An asparagine in a short loop between two helices lies within the site that this antibody Fv covers on large ribosomal subunit protein mL53 of Schizosaccharomyces pombe. All structures and outcomes here are computed predictions, with no experiment behind them.

Target: MIFGYINKLSILNVNPFSKASQSAKLLLAVASKETSNSLYGLNLITSLASKDTNSKPSVEVVYKDGKKLTVDPTKMNIGRLTELIDDYSKTLKFKEMMQK

Starting design: VH: EVQLVESGGGLVQPGGSLRLSCAASGFTFSDFSMNWVRQAPGKGLEWVGEIRNDGAKYTTHYAESVKGRFTISRDDSKNSLYLQMNSLKTEDTAVYYCARLDDGPPSDDDPDDDENPWGQGTTVTVSS VL: DIVMTQTPLSLSVTPGQPASISCKSSQSLILYGLVTFLNWVLQKPGQSPQRLIYEASKRDSGVPDRFSGSGSGTDFTLKISRVEAEDVGVYYCMQTLKRTTFGQGTKLEIK

Co-folded model of the target and the binder:
């Protein structure tokens, strides 16, 4: 997973006891490992779902160029979720390479 | 009950075209990526391609053997998956299945979402 | 593409005896050290395929516990502890980490 072009990653309304939150929980595990080992300045925001509100999980990405992506993590596995997030990071990486 | 039903198979000459349909029921079709898989007579399973759900922007991917000739589409309002096959070759002769192969997290309250259902298949024969 | 290689391609088993099928992938199927994208699929004679095992070792609903999956990164095994007549068919390993690919299939027959 590419974190170097992401300013802020928000993984919101995670219900740790719900099967539907599986991809959100896995993304949090991947991102938490990167935050502890990285100097890229990634701002990782997380919140737990309220017990009684049936809050929907959400993943929000703010890239270093200011582009925003919002994704429903209940609709895809972790592989597809991270691929979707990485797709725009790859375009920023390509633009950076072309400016040399 | 989860069901996938293919239709539109038949006999066609090389270079011809054919459109397959897959009708889905018993699950929230729009939540899932959908796949076409084929099986030539006496042979193994071969993935043809996929179309992802709305959350993944309906992106499509194709096996190299069909890329440029086949187009996968879906209509979530009709719970339907489609395969448009152009420039057909004798090598395309197979039973074509629509399938839900691997997708997002299971639903908390629907154990049928844990199934990975396949249709019964529709036969395409490409022959002079 | 990720190449999936099954051994054996054919297997003849006396009822009540165990069976074992191996699958090797050309690339690791574990993502982030967290999820393994390996499935086992059975196609019974005259029927459509059906998934038996997902995430290398998890049985689908309704799959008997005599079926078990195991393996690591690139090497996977499906075991049937006691083969029954209804287990006849072709078994495929299938990966969904990248573009879906299947092994060649293993035909299981009863002696």
């Amino acid at each position: 997973m590419i974190f170097g072009y992401i300013n802020k990653l928000s993984i919101l309304n995670v219900n740790p006891f719900s099967k539907a939150s599986q991809s959100a929980k896995l993304l949090l595990a991947v991102a938490s490992k990167e935050t502890s080992n990285s100097l890229y300045g990634l701002n990782l925001i997380t919140s737990l779902a309220s017990k009684d509100t049936n809050s929907k999980p959400s993943v929000e990405v703010v890239y270093k160029d200011g582009k925003k992506l919002t994704v429903d993590p209940t609709k895809m596995n972790i592989g597809r979720l991270t691929e979707l997030i990485d797709d725009y990071s790859k375009t920023l990486k390509f633009k950076e390479m072309m400016q040399k | 009950e989860v069901q996938l039903v293919e239709s539109g198979g038949g006999l066609v000459q090389p270079g011809g075209s054919l459109r397959l349909s897959c009708a889905a029921s018993g699950f929230t079709f729009s939540d899932f990526s959908m796949n076409w898989v084929r099986q030539a007579p006496g042979k193994g399973l071969e993935w043809v391609g996929e179309i992802r759900n709305d959350g993944a922007k309906y992106t499509t991917h194709y096996a190299e053997s069909v890329k440029g000739r086949f187009t996968i589409s879906r209509d979530d309002s009709k719970n339907s998956l489609y395969l448009q096959m152009n420039s057909l070759k004798t090598e395309d002769t197979a039973v074509y299945y629509c399938a839900r192969l691997d997708d997002g997290p299971p639903s908390d309250d629907d154990p049928d979402d844990d199934e990975n259902p396949w249709g019964q298949g529709t036969t395409v024969t490409v022959s002079s | 593409d990720i190449v999936m290689t099954q051994t054996p391609l054919s297997l003849s088993v006396t009822p009540g005896q165990p069976a074992s099928i191996s699958c090797k992938s050309s690339q690791s199927l574990i993502l982030y050290g967290l999820v393994t994208f390996l499935n086992w699929v059975l196609q019974k004679p005259g029927q459509s395929p059906q998934r038996l095992i997902y995430e290398a070792s998890k049985r689908d609903s309704g799959v008997p516990d005599r079926f078990s999956g195991s393996g690591s990164g690139t090497d996977f095994t499906l075991k049937i502890s006691r083969v029954e007549a209804e287990d006849v068919g072709v078994y495929y390993c299938m990966q969904t980490l990248k573009r879906t690919t299947f092994g060649q299939g293993t035909k299981l027959e009863i002696k």

Binder residues are marked HC (heavy chain) or LC (light chain), and unmarked residues are the target's. Numbering runs sequentially along each chain. Each variant is made from and compared with the reference, the best design so far.

At the start, LC Phe37 rests on that asparagine, Asn77, while its CDR-L1 neighbours cover Leu26, Val30 and Ile78. HC Asp31 and HC Glu50 pair with Lys75 and Arg80 respectively, and CDR-H3 reaches the stretch from Ser18 to Gln22.

Upon HC D31Y/G55D, the complex is predicted to form about as readily, and the reference stays. In CDR-H1, HC Tyr31 still lies against Lys75 but gives up the salt bridge. In CDR-H2, HC Asp55 hydrogen-bonds to the Asp72 backbone while bringing like charges together. Gains and costs may cancel.

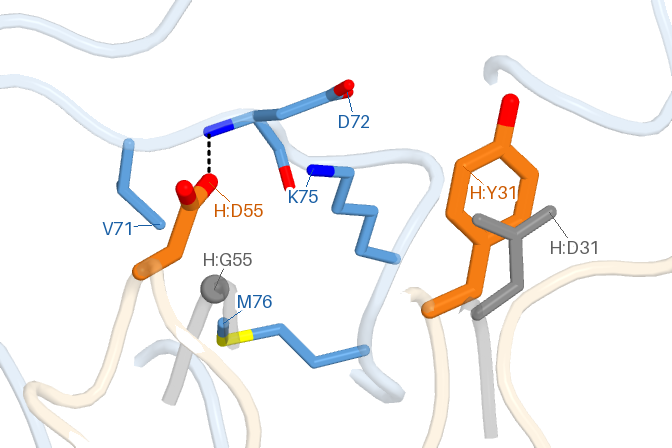
HC D31Y/G55D, old side chains gray and new ones orange, with target Asp72, Lys75 and Met76 in blue. In every panel, a dashed line is a polar contact in that particular model; the text goes by what most predictions agree on, which may be fewer bonds.

Following HC P106D/LC E55T, modelled binding is probably weaker, so neither change is kept. HC Asp106 in CDR-H3 retains the proline's Lys19 contact and backbone bond to Ala20, but HC Asp108 loses its hydrogen bond to Ser18. LC position 55 in CDR-L2 hardly meets the target either way. Removing the proline may loosen CDR-H3.

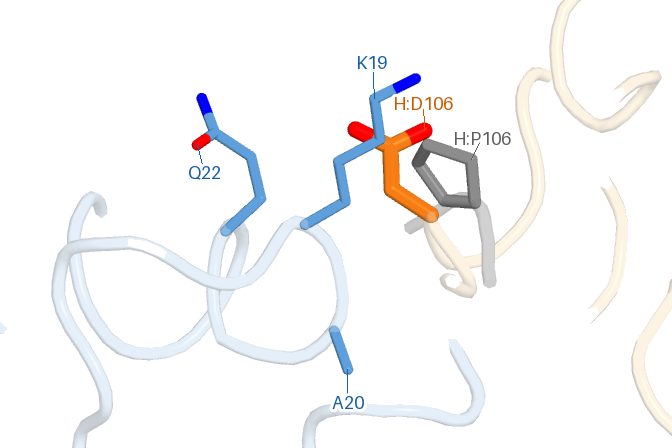
HC P106D beside target Lys19, Ala20 and Gln22.

The HC D114Q/LC Y32W change seems to hurt predicted binding badly and is dropped. In the reference, LC Tyr32 sits among Met1, Val30, Ile78 and Thr82, whereas HC Asp114 in CDR-H3 only grazes Lys19. Tryptophan may be too bulky here, but the variant cannot be placed reliably on the target, so its contacts offer no explanation.

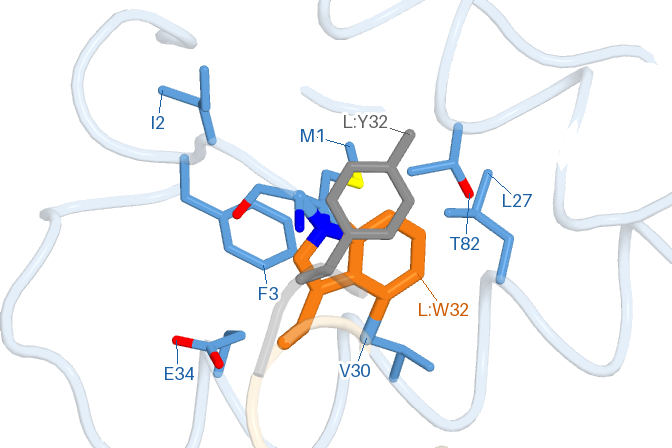
LC Y32W near target Met1, Val30 and Thr82, with the old binder overlaid on the new pose.

Once HC D103Y/LC V35L is in the sequence, affinity is expected to be higher, and this variant becomes the reference. Where the aspartate only brushed Asn77, HC Tyr103 in CDR-H3 bonds to it through its backbone, and HC Asp102 also gains a hydrogen bond to Asn77. LC Leu35 keeps Ile78 but loses Leu26. Better seating around Asn77 is a plausible cause, though neither change is tested alone.

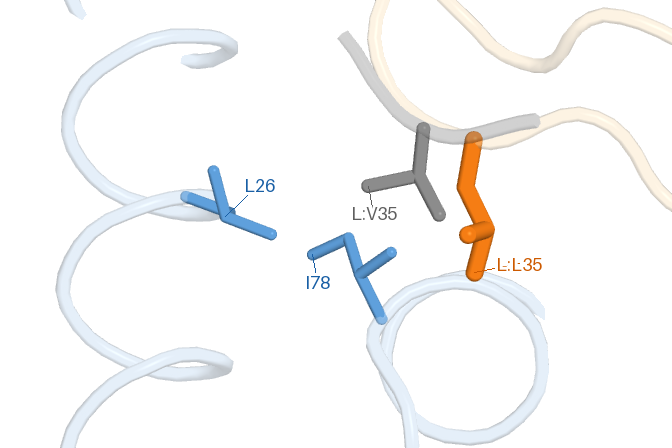
LC V35L beside target Leu26 and Ile78.

HC A56L/LC L35V is a predicted improvement on the reference and replaces it. The CDR-H2 alanine scarcely reached Met76, whereas HC Leu56 lies against both Met76 and Arg80, plausibly covering their nonpolar portions. LC position 35 returns to valine and still touches Ile78. The contacts point to HC Leu56, but the reversion may contribute.

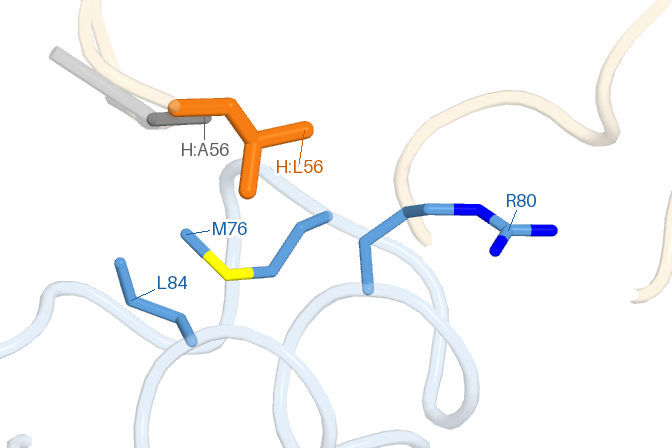
HC A56L with target Met76, Arg80 and Leu84.

With HC P105Y/P106Y, computed binding persists essentially unchanged, and the reference stands. HC Tyr105 adds Met76 to the proline's Lys75 contact. HC Tyr106 lies along Lys19 and Gln22 but lacks the backbone bond to Ala20, and HC Asp102 loses its bond to Asn77. The extra packing may only offset the lost hydrogen bonds.

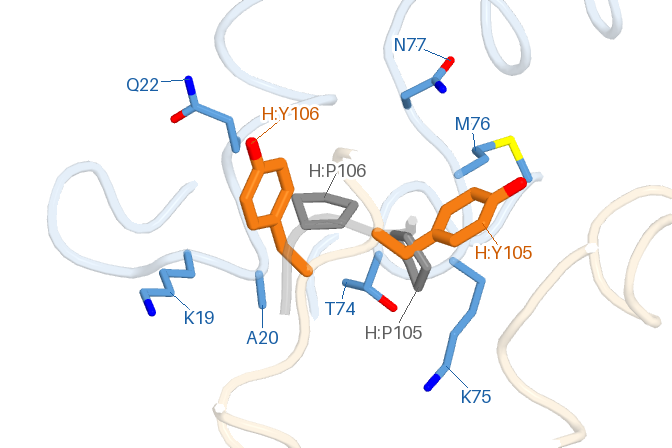
HC P105Y/P106Y with target Lys19, Gln22, Lys75 and Met76.

Upon HC D31Y/P106Y, the complex is predicted to form slightly more readily, and both changes are carried forward. HC Tyr31 leans on Lys75 and hydrogen-bonds to the Thr74 backbone, while HC Asp54 takes over the Lys75 salt bridge. HC Tyr106 again trades the Ala20 bond for contact along Lys19. Keeping Lys75 paired may let the added ring packing pay off.

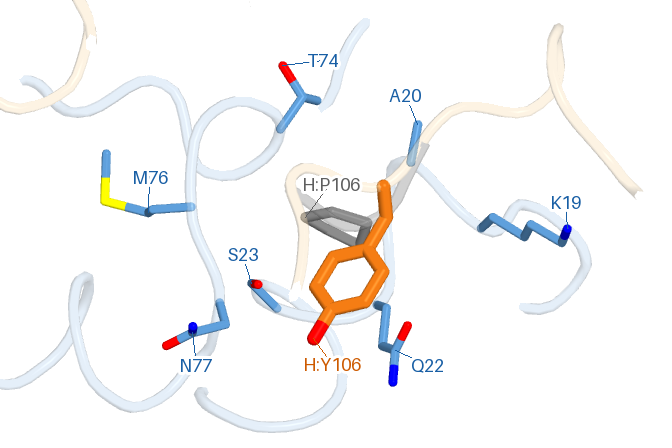
HC P106Y with target Lys19, Ala20, Gln22 and Thr74.

Following HC Y106T/LC F37H, the Fv is expected to bind far more weakly, and the variant is discarded. HC Thr106 keeps Lys19 and Gln22 and even restores the Ala20 bond. LC His37, however, only skims Asn77, where the phenylalanine sat snugly. The smaller, more polar ring is the likelier cause, although HC Tyr31 also loses its Thr74 bond.

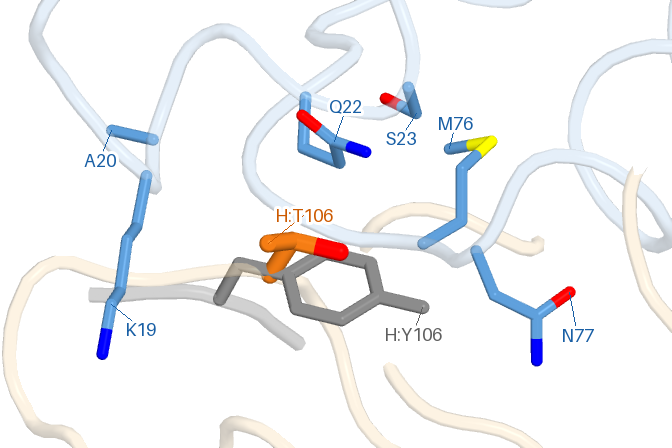
HC Y106T with target Lys19, Ala20 and Gln22.

The HC R52Y/Y106S change seems to hurt in the prediction and is not kept. In CDR-H2, HC Tyr52 removes a positive charge from beside Arg80, but reduces the Glu83 salt bridge to a hydrogen bond. HC Ser106 touches Lys19 without reaching Gln22. Either loss could account for the result.

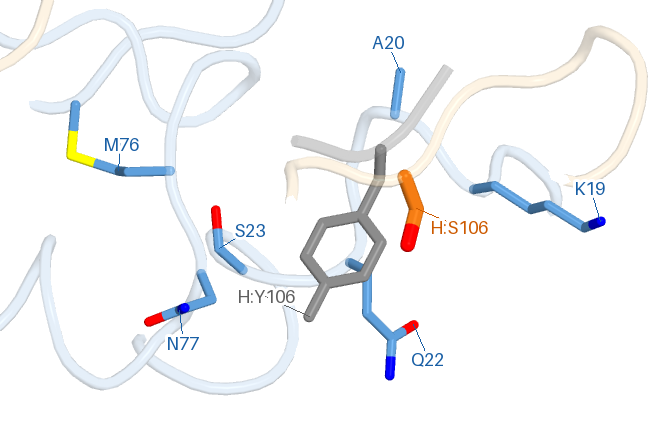
HC Y106S near target Lys19, Ala20 and Gln22.

Once HC G55D/Y103D is in the sequence, predicted affinity is about the same, so the reference holds. HC Asp55 pairs with Lys75 as HC Asp54 lets go, and again sits near the like-charged Asp72. HC Asp103 keeps the backbone bond to Asn77, which suggests that this bond does not need tyrosine.

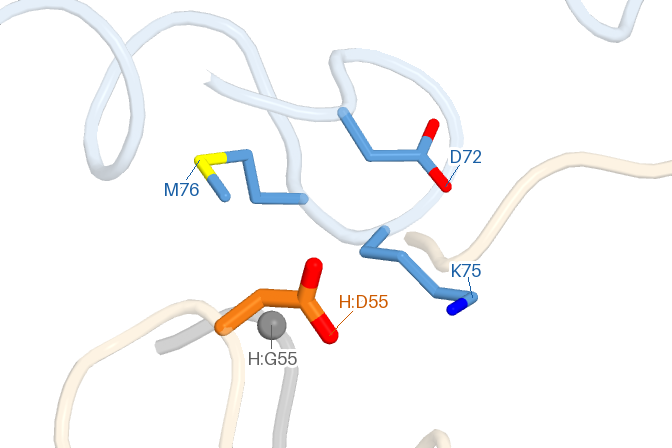
HC G55D with target Asp72, Lys75 and Met76.

HC Y31N/LC Y32M is modelled as no real change from the reference, which is retained. HC Asn31 hydrogen-bonds to Lys75 in place of the ring's contacts. LC Met32 covers Met1, Val30, Ile78 and Thr82 without the tyrosine's hydrogen bonds, so those may be dispensable. A new salt bridge from HC Asp112 to Lys19 could also be compensating.

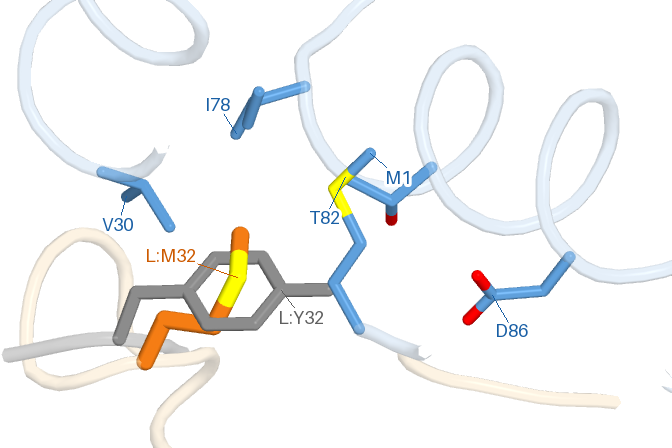
LC Y32M among target Met1, Val30, Ile78 and Thr82.

With HC Y106V/LC F37H, predicted binding deteriorates sharply, and the reference stays. HC Val106 holds Lys19 but not Gln22. LC His37 has no lasting contact with the target, and its CDR-L1 neighbours lose packing against Leu26 and Ile78. A second large drop with histidine implicates the loss of LC Phe37, though HC Tyr106 is replaced both times too.

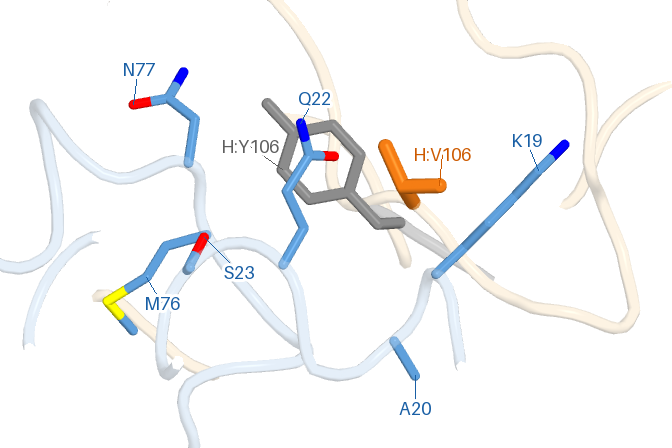
HC Y106V near target Lys19, Gln22 and Asn77.

Upon HC Y106L/D108T, the modelled complex forms less readily, and neither change is kept. HC Leu106 meets Lys19 but misses Gln22. HC Thr108 loses the aspartate's hydrogen bonds to Ser18 and the Lys19 backbone. A carboxylate often suits the exposed backbone amides at the start of a helix, which may explain part of the drop.

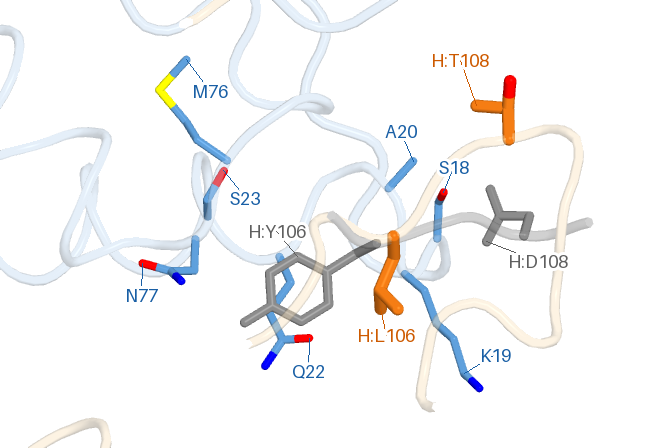
HC Y106L/D108T with target Ser18, Lys19, Ala20 and Gln22.

Following HC G55V/Y106L, the Fv is predicted to bind about as strongly as before, leaving the reference in place. HC Val55 settles against Lys75 and Met76, which glycine hardly reached, while HC Asp54 loses its salt bridge. HC Leu106 now spans both Lys19 and Gln22. Leucine therefore looks tolerable, casting suspicion on HC D108T in the previous variant.

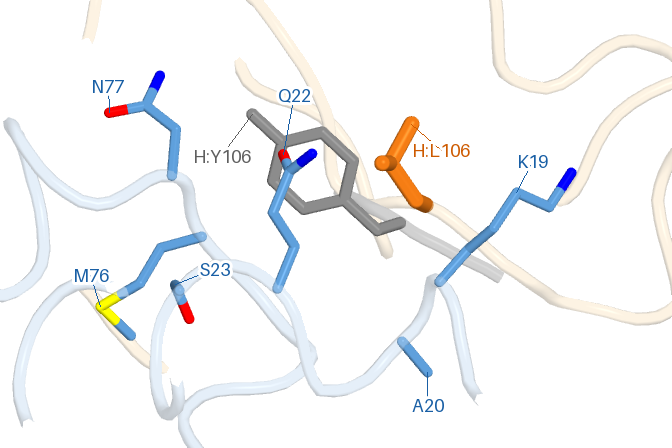
HC Y106L beside target Lys19, Ala20 and Gln22.

The HC Y31S/LC Y32V change seems to do next to nothing to computed binding and is not adopted. HC Ser31 falls out of contact, and LC Val32 keeps only Val30. HC Ser107 gains a backbone bond to Lys19 and LC Phe37 reaches Gly79, but the contacts do not fully explain why so much loss is tolerated.

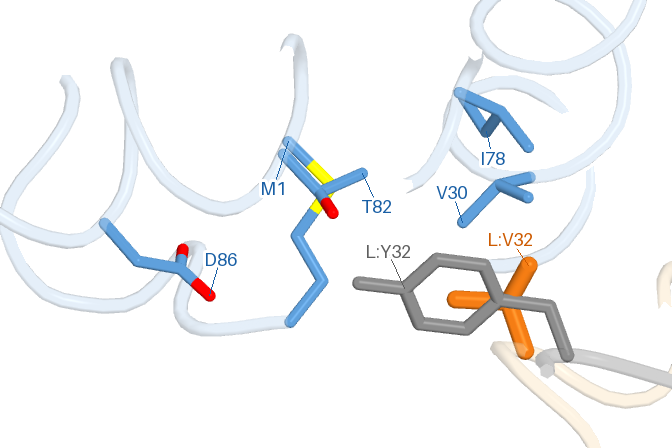
LC Y32V with target Met1, Val30, Ile78 and Thr82.

The best design overall carries HC D31Y/A56L/D103Y/P106Y with the original light chain, and is predicted to bind far better than the start.

Final design: VH: EVQLVESGGGLVQPGGSLRLSCAASGFTFSYFSMNWVRQAPGKGLEWVGEIRNDGLKYTTHYAESVKGRFTISRDDSKNSLYLQMNSLKTEDTAVYYCARLDYGPYSDDDPDDDENPWGQGTTVTVSS VL: DIVMTQTPLSLSVTPGQPASISCKSSQSLILYGLVTFLNWVLQKPGQSPQRLIYEASKRDSGVPDRFSGSGSGTDFTLKISRVEAEDVGVYYCMQTLKRTTFGQGTKLEIK

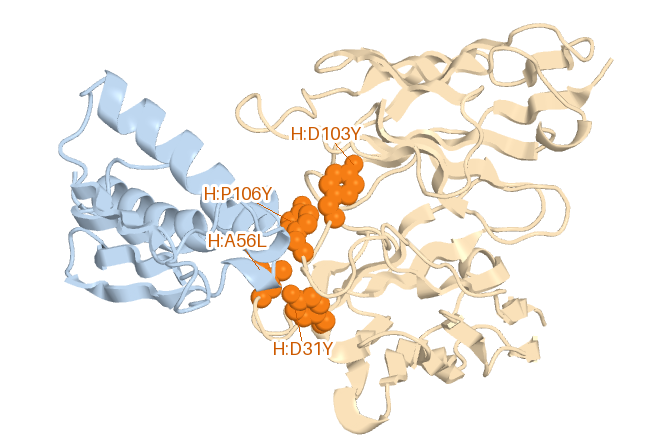
The whole final complex, target pale blue and binder pale orange, with side chains that differ from the start as orange spheres.

The predictions favor a binder that surrounds Asn77 and its neighbours. That means phenylalanine at LC 37, hydrogen bonds from HC Asp102 and the backbone of HC 103, and a leucine-sized nonpolar side chain at HC 56 over Met76 and Arg80. The best design also matches the nearby charges, with acids facing Lys75 and Arg80 and HC Arg52 facing Glu83. Around Ser18 and Lys19, the predictions favor aspartate at HC 108 and a side chain at HC 106, such as tyrosine, that also reaches Gln22. Nonpolar CDR-L1 residues cover Leu26, Val30 and Ile78, while HC 31, HC 55 and LC 32 accept several side chains.

Because the changes come in pairs, what to avoid is inferred. The largest predicted losses accompany histidine at LC 37 and tryptophan at LC 32, and lesser ones accompany removing the charge at HC 52 or HC 108.